Biochemist: The target is a DUF551 domain-containing protein from Hafniaceae: MEIVMTSREGWIKCSERMPEVDGGYLCWDGRYVSTYLFLFGSWQANRLLAQIITHWQPLPEPPTGEQ

The starting nanobody, numbered sequentially along its chain, is: EVQLLESGGGLVQAGDSLRLSCAASGRTLSNYAVGWFRQAPGKEREFVAAILVSTGETYYADSVKGRFTISRDNAKNTVYLQMNSLKPEDTAIYYCAAARLAFSYSEDYYKRELYWGQGTQVTVSS

The two are predicted to dock like this:
């Protein structure tokens, strides 16, 4: 029997902490998951969209292996 | 282990231009973003402009769009801020900062690499 490890949901609330490393992140705006750059303390999105991003997490690693 | 040295500041009159330089040493900045920030007396430090060194993509604060241009010279490991049509409210100490960008690999997100220069004074008189 193969053990399938369930990863914990990796979403982090912007109200709890913001990214400490600049780069690309998955972001949740209450309706869509999208990718945005976090750069020098702020999301690189239009001003309204940046205000409604509530959660973030690091980008997933790329697919493993060739097929 | 990256050191940043700003230069090019000075005293100018409103309407003049200045070009600031941020020269990096220690390593190349190919996977970094470089930004300029400024801090006027009694105010918080504010973002001015940034460039992604590998792609050349640029970002500007609304207050400087159309007047300032950020650029890079990768051969010289240097980023520039061209400041045109300067106004007295542009008076500040200008700092450059370099941040390594994380995108695809999980270990990239664990180690913050953020470096700051010591700043260069820009004074714009009326």
């Amino acid at each position: 029997m193969e053990i399938v490890m369930t990863s914990r949901e990796g979403w982090i609330k912007c109200s709890e902490r913001m990214p400490e490393v600049d780069g690309g992140y998955l972001c949740w705006d209450g309706r869509y998951v999208s990718t945005y750059l976090f750069l020098f303390g702020s999301w690189q999105a239009n001003r309204l969209l940046a205000q409604i991003i509530t959660h973030w997490q690091p980008l997933p690693e790329p697919p493993t292996g060739e097929q | 282990e990256v050191q940043l040295l700003e230069s090019g500041g000075g005293l100018v009159q409103a309407g003049d231009s200045l070009r600031l330089s941020c020269a990096a040493s220690g390593r190349t900045l190919s996977n970094y973003a470089v930004g300029w920030f400024r801090q006027a007396p009694g105010k918080e430090r504010e973002f001015v402009a940034a460039i992604l060194v590998s792609t050349g993509e640029t970002y500007y604060a609304d207050s400087v769009k159309g007047r300032f241009t950020i650029s890079r010279d990768n051969a010289k490991n240097t980023v520039y801020l061209q400041m045109n049509s300067l106004k007295p409210e542009d008076t500040a100490i200008y700092y450059c900062a370099a941040a390594r960008l994380a995108f695809s690999y999980s270990e990239d997100y664990y180690k913050r690499e953020l470096y700051w220069g010591q700043g260069t004074q820009v004074t714009v008189s009326s």

Structural biologist: All structures and binding outcomes here are computed predictions, not measurements.

Biochemist: Does the candidate with R100G and R112G, both in CDR3, show enhanced predicted affinity over the starting sequence?

Structural biologist: No, greatly diminished. Binder Arg112 originally hydrogen-bonds to the backbone of target Glu20, while binder Arg100 grazes target Val21 and Asp22. The candidate cannot be placed reliably. Two glycines may loosen the loop and remove charge that suits this acidic patch.

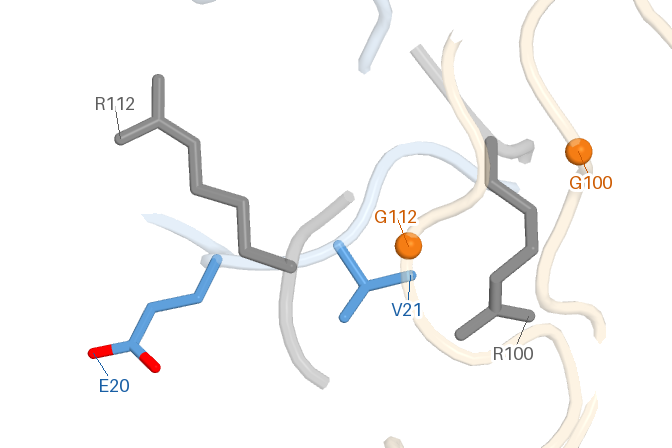
R100G and R112G near target Glu20 and Val21, with old side chains gray, new ones orange and target residues blue. Throughout, dashed lines are the polar contacts of just the one model drawn; the text follows the consensus of the predictions, so the two can differ.

Biochemist: True or false: G35W in CDR1 weakens predicted binding.

Structural biologist: True, it becomes far weaker. Binder Gly35 lies at the edge of contact with target Phe40. No dependable complex emerges with tryptophan, so I can only infer that its large ring has no room there.

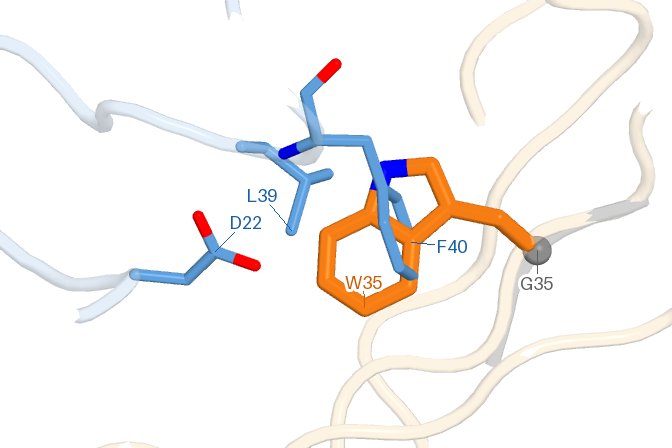
G35W laid onto the parent's pose, with target Asp22, Leu39 and Phe40.

Biochemist: Is the A99T candidate a stronger or weaker binder in the predictions?

Structural biologist: Stronger, and it becomes the parent sequence. Ala99 in the binder's CDR3 rests against target Asp22 and Phe40. Threonine keeps both contacts and adds a hydrogen bond to Asp22, probably helping because it supplies a hydroxyl with little extra bulk.

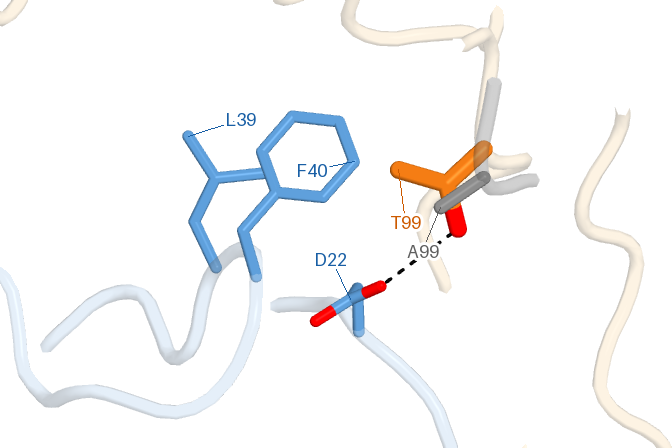
A99T with target Asp22, Leu39 and Phe40.

Biochemist: Does combining L52R, A102P and F103S enhance predicted affinity over that parent?

Structural biologist: No, it falls sharply. In the parent, binder Leu52 in CDR2 and Phe103 in CDR3 both lean on target Leu37, and binder Ala102 makes backbone hydrogen bonds with target Asp22 and Gly24. The candidate's placement is uncertain, but proline cannot donate a backbone hydrogen bond, and the polar replacements are probably poor partners for leucine.

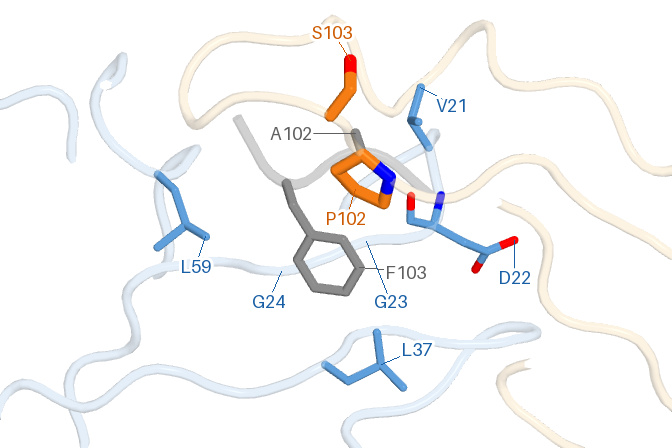
A102P and F103S laid onto the parent's pose, with target Asp22, Gly24 and Leu37.

Biochemist: True or false: T99Y, Y110W and R112W together make a weaker predicted binder.

Structural biologist: True, much weaker. Binder Tyr110 and Arg112 only skim target Val21 in the parent, with Arg112 also near target Glu20, whereas binder Thr99 sits against target Asp22 and Phe40. Tyrosine may overfill that spot, though three substitutions and no trustworthy structure leave the cause open.

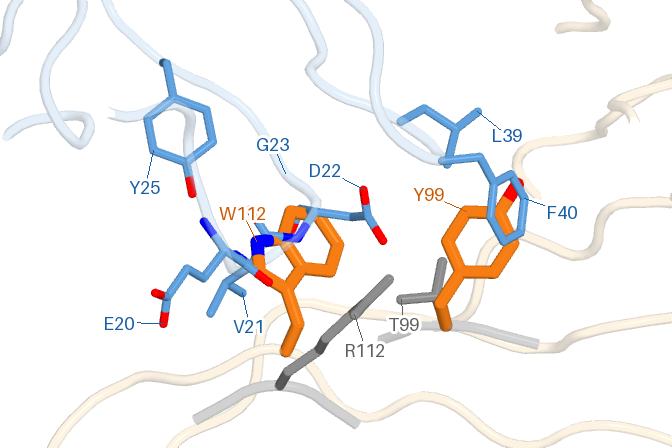
T99Y and R112W laid onto the parent's pose, with target Glu20, Val21, Asp22 and Phe40.

Biochemist: With V34A, F103Y and Y109F, is modelled binding stronger or weaker?

Structural biologist: Weaker. Binder Tyr109 hydrogen-bonds to the backbone of target Gly24 and Leu59 and lies against target Tyr25 and Pro58. Phenylalanine, lacking the hydroxyl, holds no lasting contact. Binder positions 34 and 103 touch the same residues as before. Binder Ser104 gains a hydrogen bond to target Glu61, and binder Tyr105 reaches target Pro58, apparently without compensating. No single substitution can be blamed.

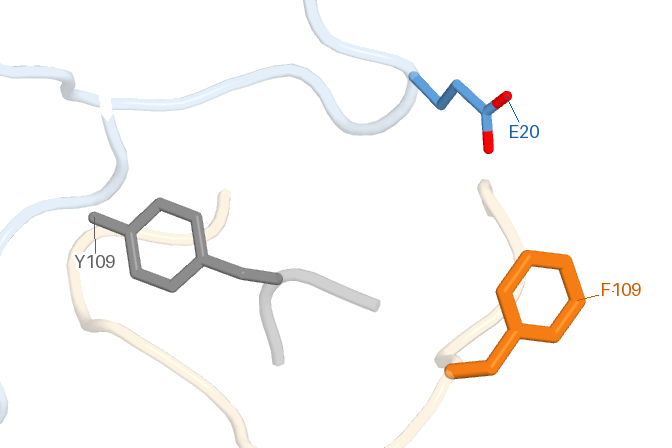
Y109F with target Glu20, the parent binder laid onto the candidate's pose.

Biochemist: Does Y59N in CDR2 enhance predicted affinity over the parent sequence?

Structural biologist: No, it diminishes it. Binder Tyr59 spreads across target Leu37, Leu39 and Gln44. Asparagine hydrogen-bonds to Gln44 but leaves both leucines, and binder Tyr109 loses its packing against target Gly24. Covering the nonpolar patch seems worth more than the new polar contact.

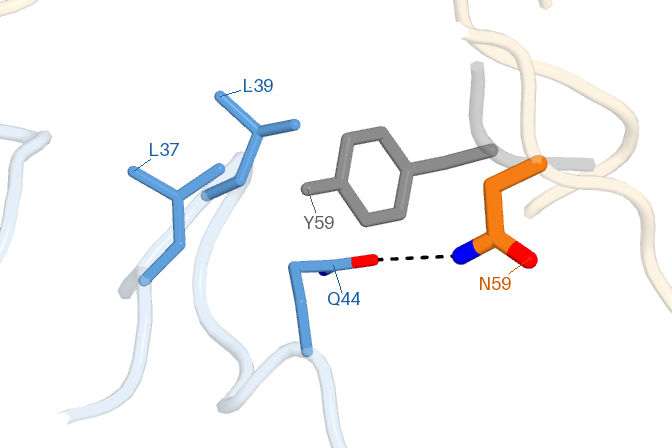
Y59N with target Leu37, Leu39 and Gln44.

Biochemist: True or false: the CDR3 substitutions Y105L, Y110R and R112K weaken computed binding.

Structural biologist: False, it strengthens, and all three enter the parent sequence. Binder Tyr105 touches target Pro62, whereas leucine settles against target Pro60 and Glu61 and forms a backbone-to-backbone hydrogen bond with target Leu59. Binder positions 110 and 112 remain peripheral. A closer fit at 105 is plausible, although that substitution is not tested alone.

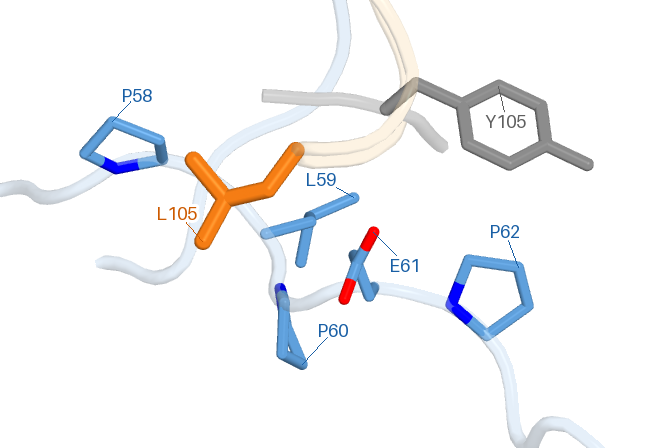
Y105L with the target stretch from Pro58 to Pro62.

Biochemist: Is the R100Q candidate expected to bind more strongly or more weakly?

Structural biologist: Far more weakly. Binder Arg100 only brushes target Val21 and Asp22, glutamine still brushes Asp22, and binder Leu101 even gains contact with target Leu37. The contacts don't explain the loss. Arginine might provide longer-range attraction or support the loop's shape.

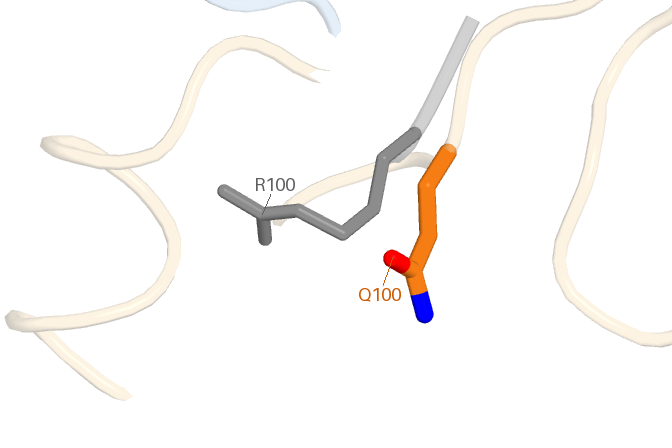
R100Q, with no target residue close enough to be drawn.

Biochemist: Do G35Y, T99P and R100K give enhanced predicted affinity?

Structural biologist: No, greatly diminished, with no credible binding arrangement. Tyrosine at binder position 35 may crowd target Phe40, and proline removes the threonine that hydrogen-bonds to target Asp22. Lysine preserves the charge at binder position 100, but this combination cannot tell us whether charge is enough.

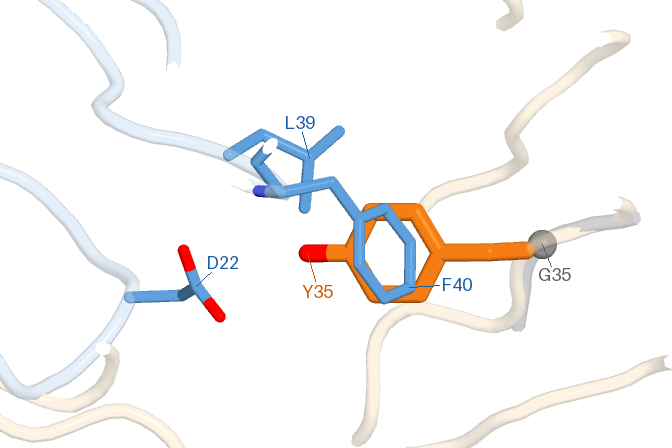
G35Y laid onto the parent's pose, with target Asp22, Leu39 and Phe40.

Biochemist: True or false: L105V with Y109A makes a weaker predicted binder.

Structural biologist: False, it makes a stronger one, which becomes the parent sequence. Binder Val105 keeps the backbone bond to target Leu59, shifts its packing to target Pro58 and hydrogen-bonds through its backbone to target Glu61. Binder Ala109 gives up the tyrosine's contacts, but binder Asp108 now hydrogen-bonds to target Tyr25, and binder Ser104 to target Glu61. CDR3 seems to resettle, making the tyrosine dispensable in this context.

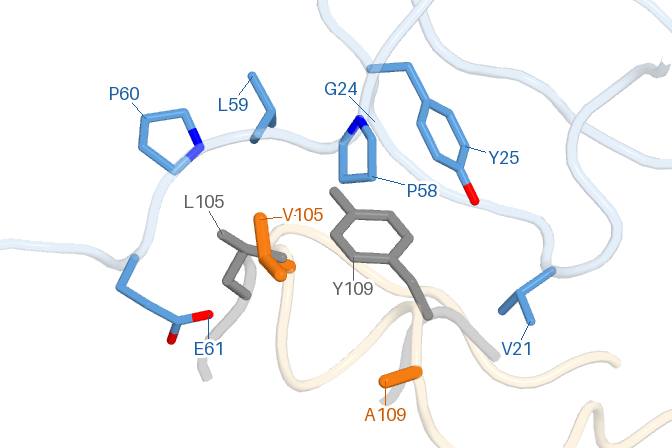
L105V and Y109A with target Gly24, Tyr25 and Pro58 through Glu61.

Biochemist: Is A102H stronger or weaker than this parent in modelled binding?

Structural biologist: Much weaker. Binder His102 retains alanine's backbone bonds to target Asp22 and Gly24 and adds contact with target Val21, while binder Phe103 gains target Gly23. Those contacts don't account for the drop. Perhaps a larger side chain strains a place where two backbones meet.

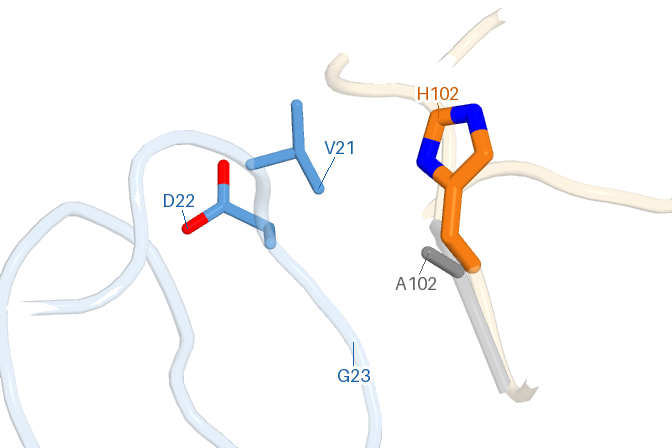
A102H with target Val21, Asp22 and Gly23.

Biochemist: Does the candidate with A33S and S104D show enhanced predicted affinity?

Structural biologist: No, sharply diminished. Ala33 in the binder's CDR1 scarcely reaches target Leu39 and Phe40, while binder Ser104 hydrogen-bonds to target Glu61. Aspartate would put a negative charge beside that glutamate. Repulsion is a reasonable guess, but the complex is unresolved and A33S could contribute.

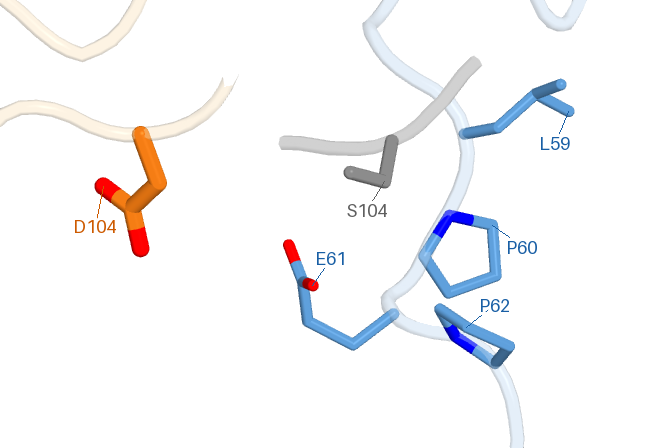
S104D laid onto the parent's pose, with target Leu59 through Pro62.

Biochemist: True or false: L101A and D108P weaken expected binding.

Structural biologist: True, by a wide margin. Binder Leu101 covers target Asp22 and Gly23, and binder Asp108 hydrogen-bonds to target Tyr25 while touching target Pro58. Lacking a reliable model of the candidate, I infer that alanine covers less surface, while proline sacrifices the polar side chain and may distort CDR3.

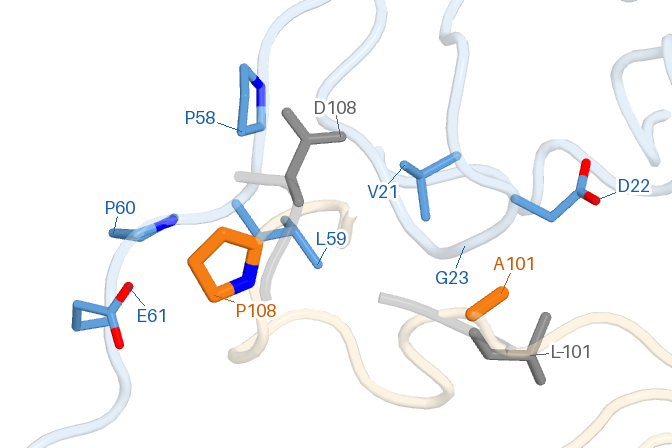
L101A and D108P laid onto the parent's pose, with target Val21 through Gly23 and Pro58 through Glu61.

Biochemist: Is S104V predicted to give a stronger or weaker binder?

Structural biologist: A far weaker one. Binder Val104 touches target Pro60, Glu61 and Pro62, but serine's hydrogen bond to Glu61 disappears, as does the one from binder Val105's backbone. Binder Ala33 gains contact with target Leu39. Extra packing apparently cannot replace the glutamate's polar partners.

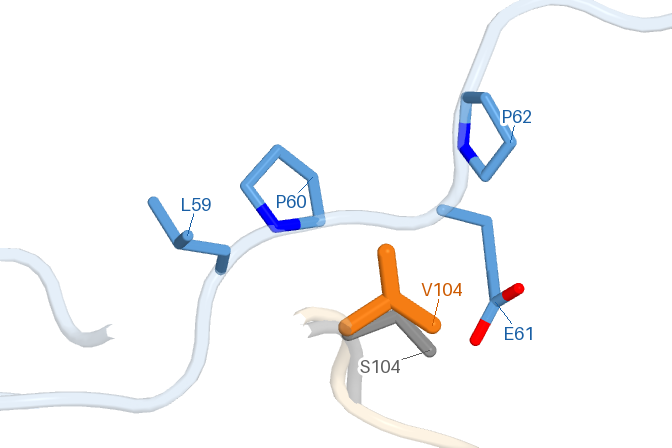
S104V with target Leu59, Pro60, Glu61 and Pro62.

Biochemist: Do R100F, A102Y and V105D enhance computed affinity over the parent sequence?

Structural biologist: No, it drops steeply. Binder Phe100 remains marginal, and binder Tyr102 keeps its backbone bonds while adding target Val21. Binder Asp105 still touches target Pro58 but loses the bonds to target Leu59 and Glu61. Binder Ser104 and the Ser106 backbone also release Glu61. That suggests charge repulsion, though single substitutions at 100 and 102 are costly too.

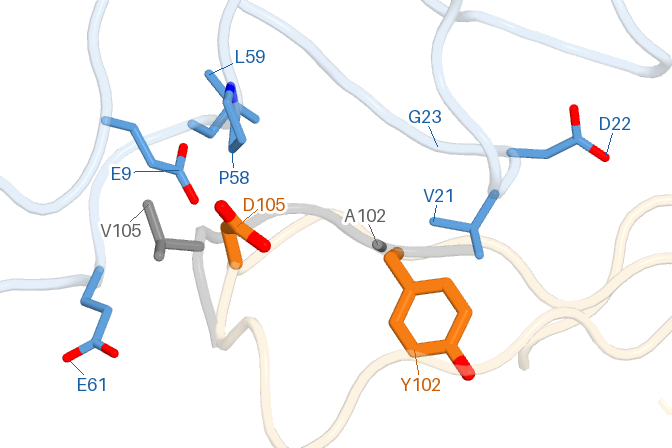
A102Y and V105D with target Val21, Asp22, Pro58, Leu59 and Glu61.

Biochemist: Which candidate comes out best overall?

Structural biologist: The one carrying A99T, Y105V, Y109A, Y110R and R112K relative to the start. Its predicted binding is far better than the starting sequence's, with moderate confidence in the interface. Its sequence is: EVQLLESGGGLVQAGDSLRLSCAASGRTLSNYAVGWFRQAPGKEREFVAAILVSTGETYYADSVKGRFTISRDNAKNTVYLQMNSLKPEDTAIYYCAATRLAFSVSEDARKKELYWGQGTQVTVSS

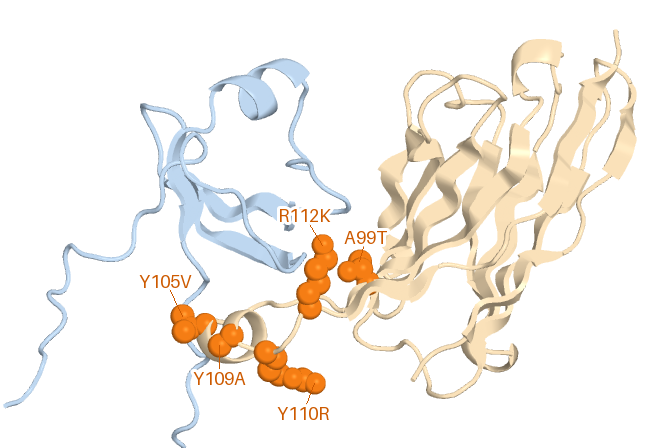
The final complex, with the target pale blue, the binder pale orange and side chains that differ from the start as orange spheres.

Biochemist: What does this target want from a binder?

Structural biologist: The predictions favor nonpolar cover for target Phe40, supplied by binder Phe37, Phe47, Ala50 and Ala97, and for target Leu37, supplied by binder Leu52, Tyr59 and Phe103. Along target Asp22 to Gly24, they favor a compact hydrogen-bonding threonine at binder position 99, Leu101 for packing and a small Ala102 pairing backbone to backbone. Binder Arg100 is worth retaining despite its sparse contacts.

Target Glu61 is best served by small hydrogen-bond donors, binder Ser104 and Ser106. Between them, a compact nonpolar Val105 meets target Pro58, and binder Asp108 accepts a hydrogen bond from target Tyr25.

On the binder, the predictions disfavor bulk at 35 and 102, a short polar residue in place of Tyr59 and loss of the hydroxyl at 104. Less certainly, since the evidence comes from combined substitutions, they also disfavor acidic residues at 104 or 105 and prolines in the contacting stretch of CDR3.